User: The target is a glutaredoxin domain-containing protein from Fungi incertae sedis: MPVKKLLLDLIQKNSTMVFSKSYCPFCNTAKKALSQHKYDFKALELDLEPNGDKIQAQLQALTGQTTVPNIFINQKHIGGCDALLKKLSLENV

The starting nanobody, numbered sequentially: EVQLVESGGGLVQTGGSLRLSCTASGSFISLLLMGWYRQVPGTQYELVAGISSSGNIIYEDSVKGRFTISRDNAKNTLYLQMNSLKPEDTGMYYCAGQDDGSAKASWGQGTQVTVSS

Structure prediction before any mutation:
Amino acid sequence: MPVKKLLLDLIQKNSTMVFSKSYCPFCNTAKKALSQHKYDFKALELDLEPNGDKIQAQLQALTGQTTVPNIFINQKHIGGCDALLKKLSLENV
Amino acid sequence: EVQLVESGGGLVQTGGSLRLSCTASGSFISLLLMGWYRQVPGTQYELVAGISSSGNIIYEDSVKGRFTISRDNAKNTLYLQMNSLKPEDTGMYYCAGQDDGSAKASWGQGTQVTVSS
Repeated sequence: MPVKKLLLDLIQKNSTMVFSKSYCPFCNTAKKALSQHKYDFKALELDLEPNGDKIQAQLQALTGQTTVPNIFINQKHIGGCDALLKKLSLENV
Repeated sequence: EVQLVESGGGLVQTGGSLRLSCTASGSFISLLLMGWYRQVPGTQYELVAGISSSGNIIYEDSVKGRFTISRDNAKNTLYLQMNSLKPEDTGMYYCAGQDDGSAKASWGQGTQVTVSS
């Protein structure tokens, strides 16, 4: 499936991958947190993608998560912004 | 559906202080994330500070040491203490929240903060 292949390729190719919506405040919060902790990340703005709804449905099928941001680090599903902030708080600096 | 109402904005001189409040109604207890965002007209929203239900906090670099975010879950209220205010802090300040099951954030209507020189 082209959408599923795109999704898996993005997760595999990027050490940190953020599935996002451009208007979402907590997506912006997650990106700020990653930058403050010196993570290089790729973001895909689902609201700007022609197949964004299909990509989001595949994310739900893969992870069980229906919300954005939907974050992967080193191909592991981290979760949303709350989960990211918790993970980063445990990383002293 | 959660309804958010901000208060505490106003006009203040450089170096002054303001305390913003955001009271949530409806399904507040399920809010996992809350935050304060600000906007100068014609720009995108900028994070000011965020706080999770478990107390993990993030600040925009320009406000660290001057602003303090806190939340009182028993009162369904989010606070932002703003000290040492600067003219560049001027903008419309919005409270936002996201619960565990919602794909879309809830926003308040905003409260104006104006810092004069």

Model: Every structure and binding verdict here comes from prediction, not measurement.

User: The first step mutates the binder: M to Y at position 34, S to M at 102 and A to N at 105. M34 grazes target F26, S102 grazes T67, and A105 rests on P25 and F26. How does binding shift, if at all?

Model: Predicted binding falls sharply, with no reliable pose. Polar asparagine may suit that nonpolar patch poorly, but any of the three could be responsible. The start remains the incumbent.

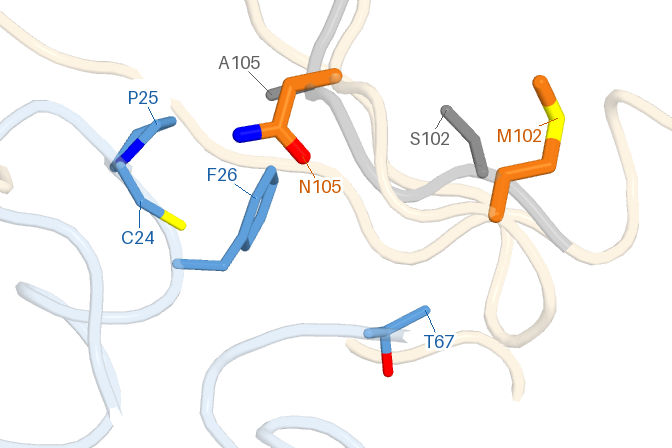
A to N at 105 and S to M at 102 near target P25, F26 and T67, with old side chains gray, new ones orange and the target blue. Throughout, dashed lines are the polar contacts of just the one model drawn; the discussion ignores those that don't recur across predictions.

User: Take S to T at position 53, A to T at 96 and A to V at 105. S53 has no steady contact; both alanines lie against target P25 and F26. Does this bind more tightly?

Model: No, far less tightly in the prediction, and its placement is uncertain. Enlarging both alanines together might crowd those rings, or threonine's hydroxyl may be unwelcome.

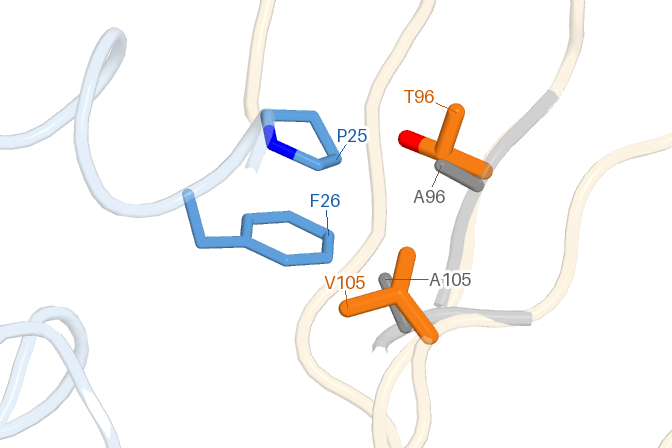
A to T at 96 and A to V at 105 beside target P25 and F26.

User: Real talk, are S to R at position 54 and N to M at 56 bad news? In CDR2, S54 lacks steady contact, while N56 touches target L85 and hydrogen-bonds to S89.

Model: No, predicted binding is about level, so the incumbent stays. M56 meets target L85 and K86 but loses the hydrogen bond, and R54 puts positive charge near K86. Binder Y45 gains contacts with target Y23, C24 and P25, perhaps offsetting those costs.

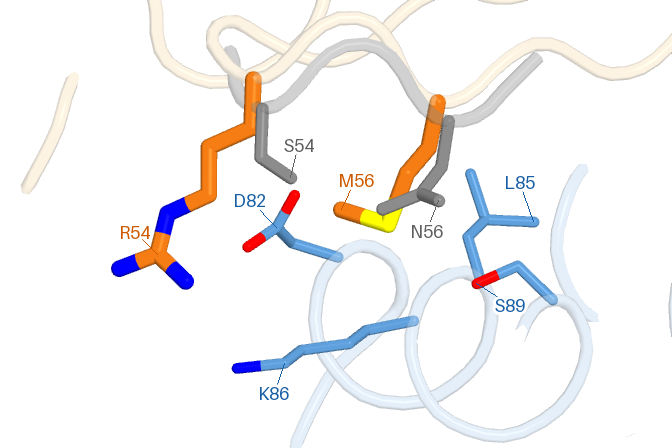
S to R at 54 and N to M at 56 near target L85, K86 and S89.

User: What shift follows L to R at position 33, Y to F at 59 and S to A at 102? L33 sits against target F26, C81 and D82, Y59's backbone bonds to Q36, and S102 brushes T67.

Model: A steep predicted drop, without a dependable pose. Burying arginine's charge against F26 and C81 is a plausible cause, though it isn't tested alone.

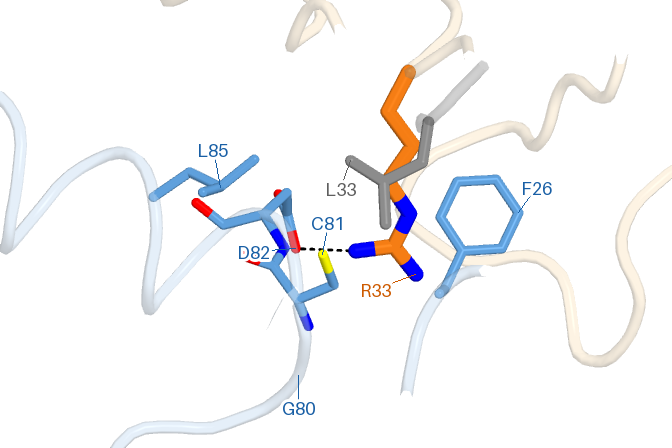
L to R at 33 beside target F26, C81 and D82.

User: Do G to N at position 35 and S to V at 53 tighten binding? G35 just reaches target F26; S53 has no regular partner.

Model: No, modelled binding is much weaker, and no convincing pose emerges. There may be no room for a side chain at 35, though valine could also contribute.

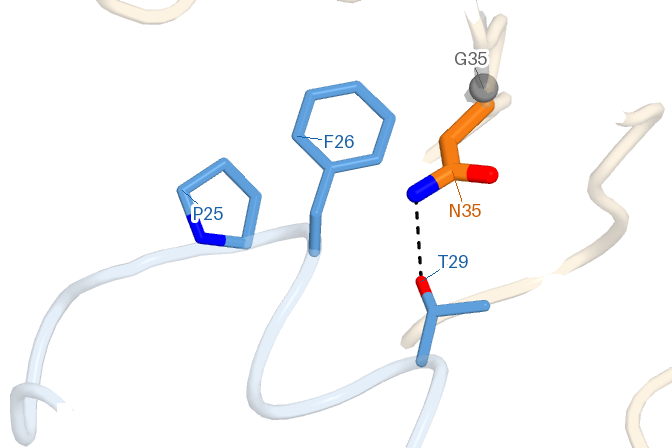
G to N at 35 near target P25, F26 and T29.

User: Is it bad news to change N to E at position 56, I to E at 58 and S to N at 102? N56 contacts target L85 and S89, I58 nestles among K32, A33, Q36 and L85, and S102 skims T67.

Model: Yes, predicted binding suffers, and the pose is unresolved. Despite nearby target lysines, two carboxylates probably cover L85 and A33 poorly.

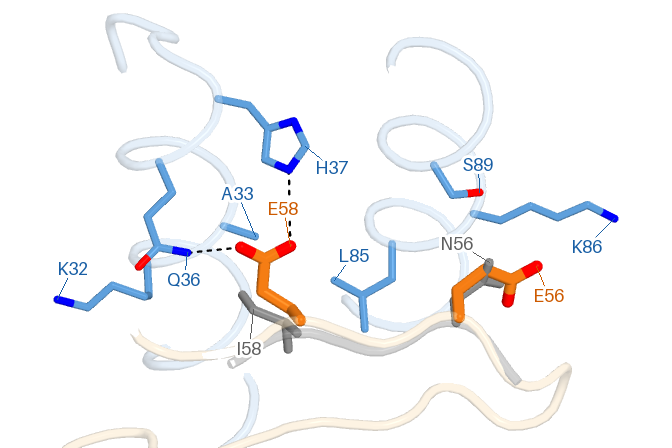
N to E at 56 and I to E at 58 near target K32, A33, Q36 and L85.

User: How does binding move with L to M at position 33 and N to S at 56? L33 meets target F26, C81 and D82; N56 meets L85 and S89.

Model: Upward, by prediction, making this the incumbent. M33 keeps leucine's contacts and adds target L85, while S56 preserves asparagine's. Binder S52 now touches L85, and binder S53 hydrogen-bonds to D82 through backbone and side chain. Flexible methionine and smaller serine may together let CDR2 settle closer.

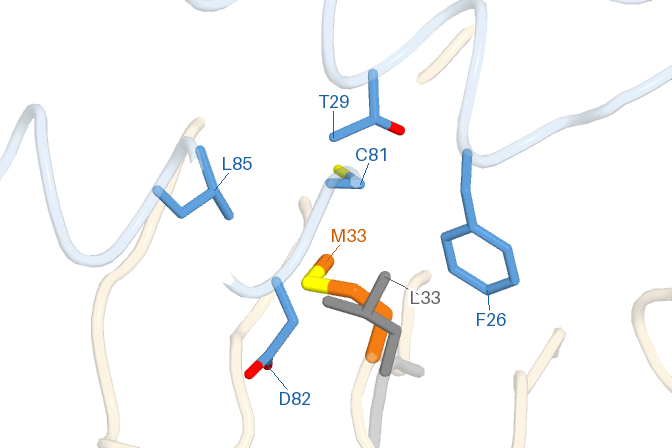
L to M at 33 among target F26, C81, D82 and L85.

User: Do S to A at position 52 and K to D at 104 bind more tightly than the incumbent? S52 lies against target D82 and L85; K104 touches nothing consistently.

Model: Yes, more tightly as modelled, and both carry forward. A52 rests on target L85, D104 grazes Y23, and binder S54 reaches K86. Alanine may suit the leucine, and reversing the charge may suit this lysine-rich target.

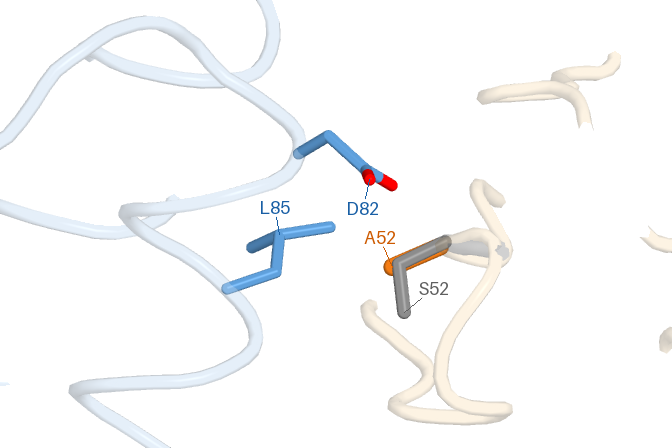
S to A at 52 beside target D82 and L85.

User: Are S to N at position 56 and A to I at 105 bad news? S56 contacts target L85 and S89; A105 contacts P25 and F26.

Model: No, the predicted news is neutral, leaving the incumbent in place. N56 adds target K86, I105 keeps both rings, and binder I58 reaches T29. However, binder A52 loses L85 and S53 loses its D82 bonds. Evidently 105 can accommodate a larger nonpolar residue.

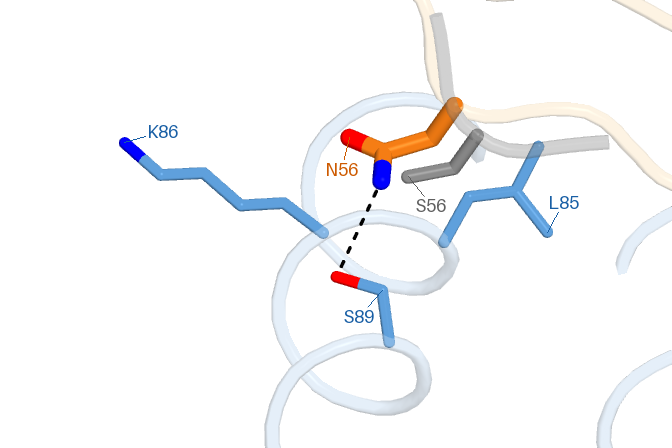
S to N at 56 near target L85, K86 and S89.

User: Which way does binding go with M to Y at position 33, I to L at 58 and Y to T at 59? M33 touches target F26, C81, D82 and L85; I58 touches K32, A33, Q36 and L85; Y59's backbone bonds to Q36.

Model: Downward, in the prediction. Y33 adds hydrogen bonds to target T29 and D82, T59 keeps the backbone bond, and L58 trades Q36 for T29. The contacts don't clearly explain the loss.

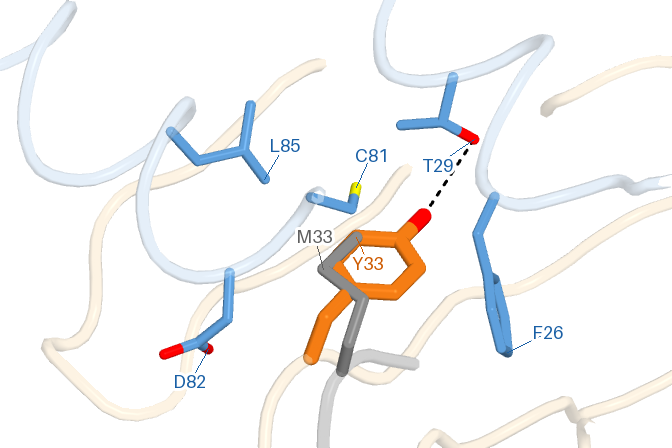
M to Y at 33 among target F26, T29, C81, D82 and L85.

User: Is binding tighter with S to I at position 56 and I to L at 58? S56 bonds to target S89 beside L85; I58 spans K32, A33, Q36 and L85.

Model: No, it is predicted to loosen. I56 touches target L85, K86 and S89 without the hydrogen bond, and L58 gains T29 but loses Q36 and L85. Binder A52 and S53 lose their hold on L85 and D82, suggesting CDR2 sits less snugly.

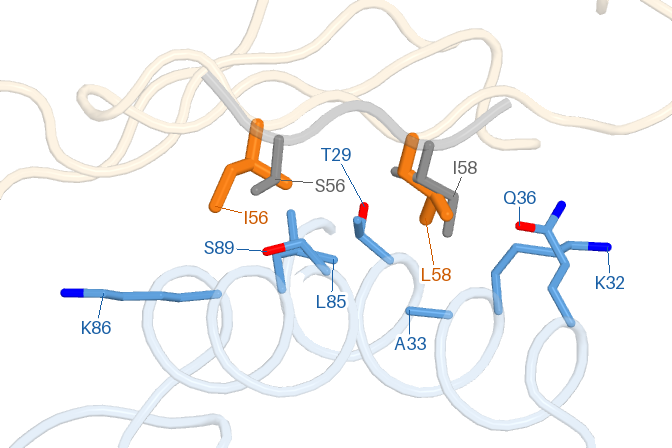
S to I at 56 and I to L at 58 near target Q36, L85 and S89.

User: Any bad news in M to H at position 33 and Q to W at 98? Both old residues touch target F26, and M33 also reaches C81, D82 and L85.

Model: Yes, computed binding suffers badly. The binder docks differently, with H33 lacking steady contact and W98 against target Y23, C24 and P25. Losing methionine's nonpolar anchor or adding tryptophan's bulk could drive the move.

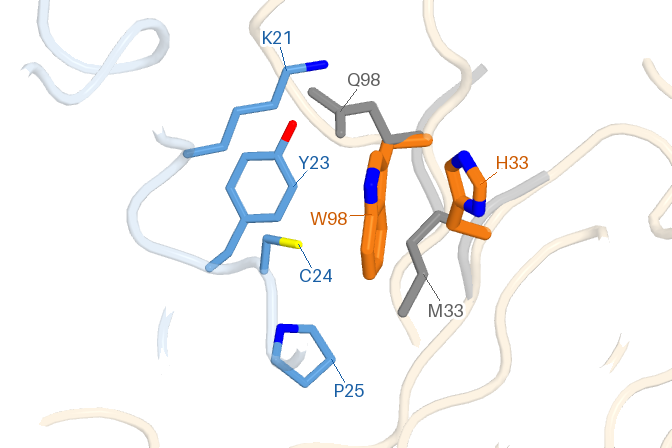
M to H at 33 and Q to W at 98 near target Y23, C24 and P25, with the old binder overlaid on the new pose.

User: Does binding shift with A to V at position 96 and D to I at 104? In CDR3, A96 touches target F26 and D104 brushes Y23.

Model: Not appreciably in the prediction, so neither is kept. V96 covers target P25 and F26, but I104 makes no steady contact and binder S53 loses its D82 bonds. Gains and losses may cancel.

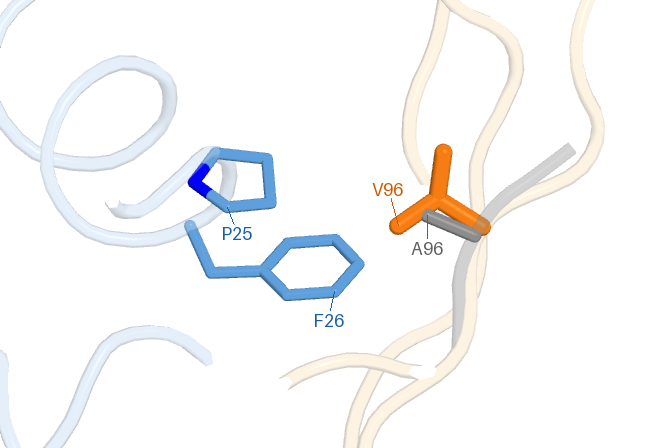
A to V at 96 beside target P25 and F26.

User: Do I to W at position 58 and A to P at 103 give tighter binding? I58 contacts target K32, A33, Q36 and L85; A103 grazes T67.

Model: No, predicted binding is far weaker. W58 adds a hydrogen bond to target Q36, P103 grazes V68, and binder D104 bonds to Y23. Yet binder L47 loses K32, A52 loses L85, and S53 loses its backbone bond to D82. Tryptophan may wedge the surfaces apart, or proline may distort CDR3.

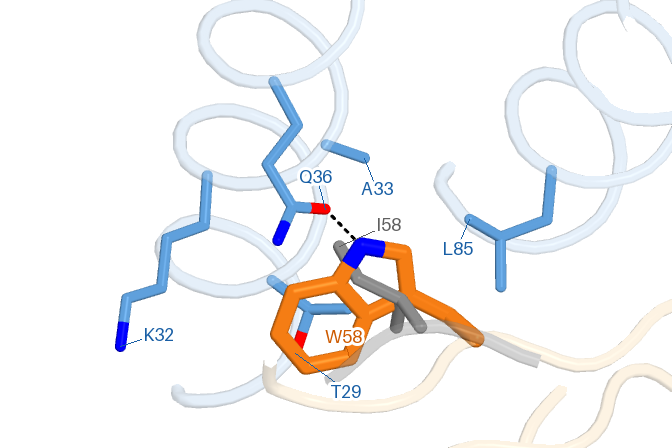
I to W at 58 among target K32, A33, Q36 and L85.

User: Are L to G at position 32, I to T at 57 and A to V at 96 bad news? Binder L32 and I57 have no steady contacts; A96 touches target F26.

Model: No, good news: predicted binding rises, and this becomes the incumbent. V96 covers target P25 and F26, G32 grazes D82, T57 still lacks steady contact, and binder Y37 gains a hydrogen bond to N28. Valine plausibly fills space, but its earlier pairing was neutral, so the other mutations may matter.

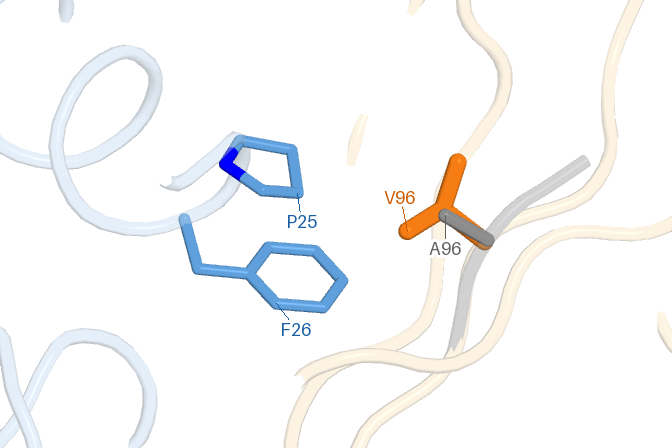
A to V at 96 against target P25 and F26.

User: How does binding shift with S to G at position 53 and V to A at 96? S53 bonds to target D82; V96 sits on P25 and F26.

Model: It is predicted to shift downward. G53 keeps only the backbone bond, A96 scarcely reaches the rings, and binder Y37 loses target N28. Both trimmed side chains probably contributed.

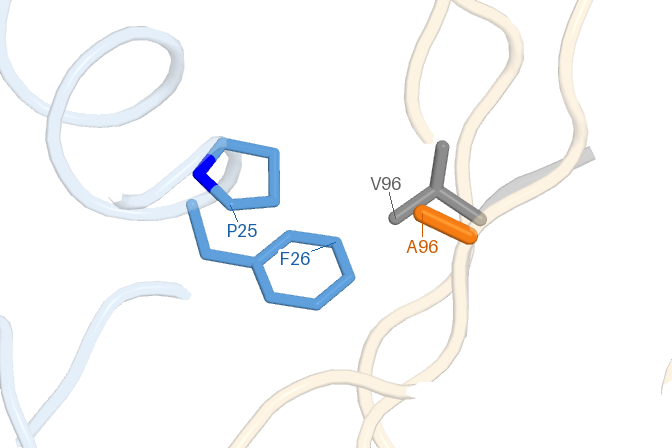
V to A at 96 beside target P25 and F26.

User: Which design is best overall, and what does this target want?

Model: The incumbent, carrying G32, M33, A52, S56, T57, V96 and D104, has a confidently modelled interface and far better predicted binding than the start: EVQLVESGGGLVQTGGSLRLSCTASGSFISLGMMGWYRQVPGTQYELVAGIASSGSTIYEDSVKGRFTISRDNAKNTLYLQMNSLKPEDTGMYYCVGQDDGSADASWGQGTQVTVSS

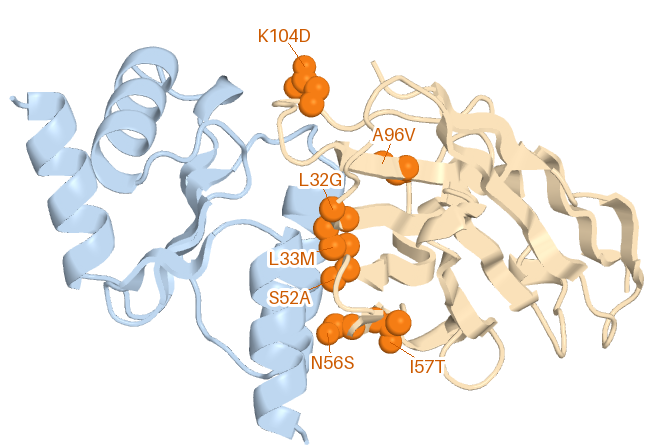
The final complex, target pale blue and binder pale orange, with side chains that differ from the start as orange spheres.

The predictions favor nonpolar cover for target P25 and F26 from binder V96, A105 and W107, with flexible M33 bridging F26 and L85. Along the target helix bearing D82, L85 and S89, they favor small residues: alanine at 52 and hydrogen-bonding serines at 53 and 56. Isoleucine suits 58, against target K32, A33 and Q36. Binder framework residues add polar links, Y37 to target N28 and T29, E60 to K32, and D61 to Q36.

Though mutations always come in groups, the predictions argue against charged or ring-bearing residues at 33, replacing I58, enlarging G35, and polar residues against target P25 and F26. Extra hydrogen bonds alone don't ensure a better predicted fit.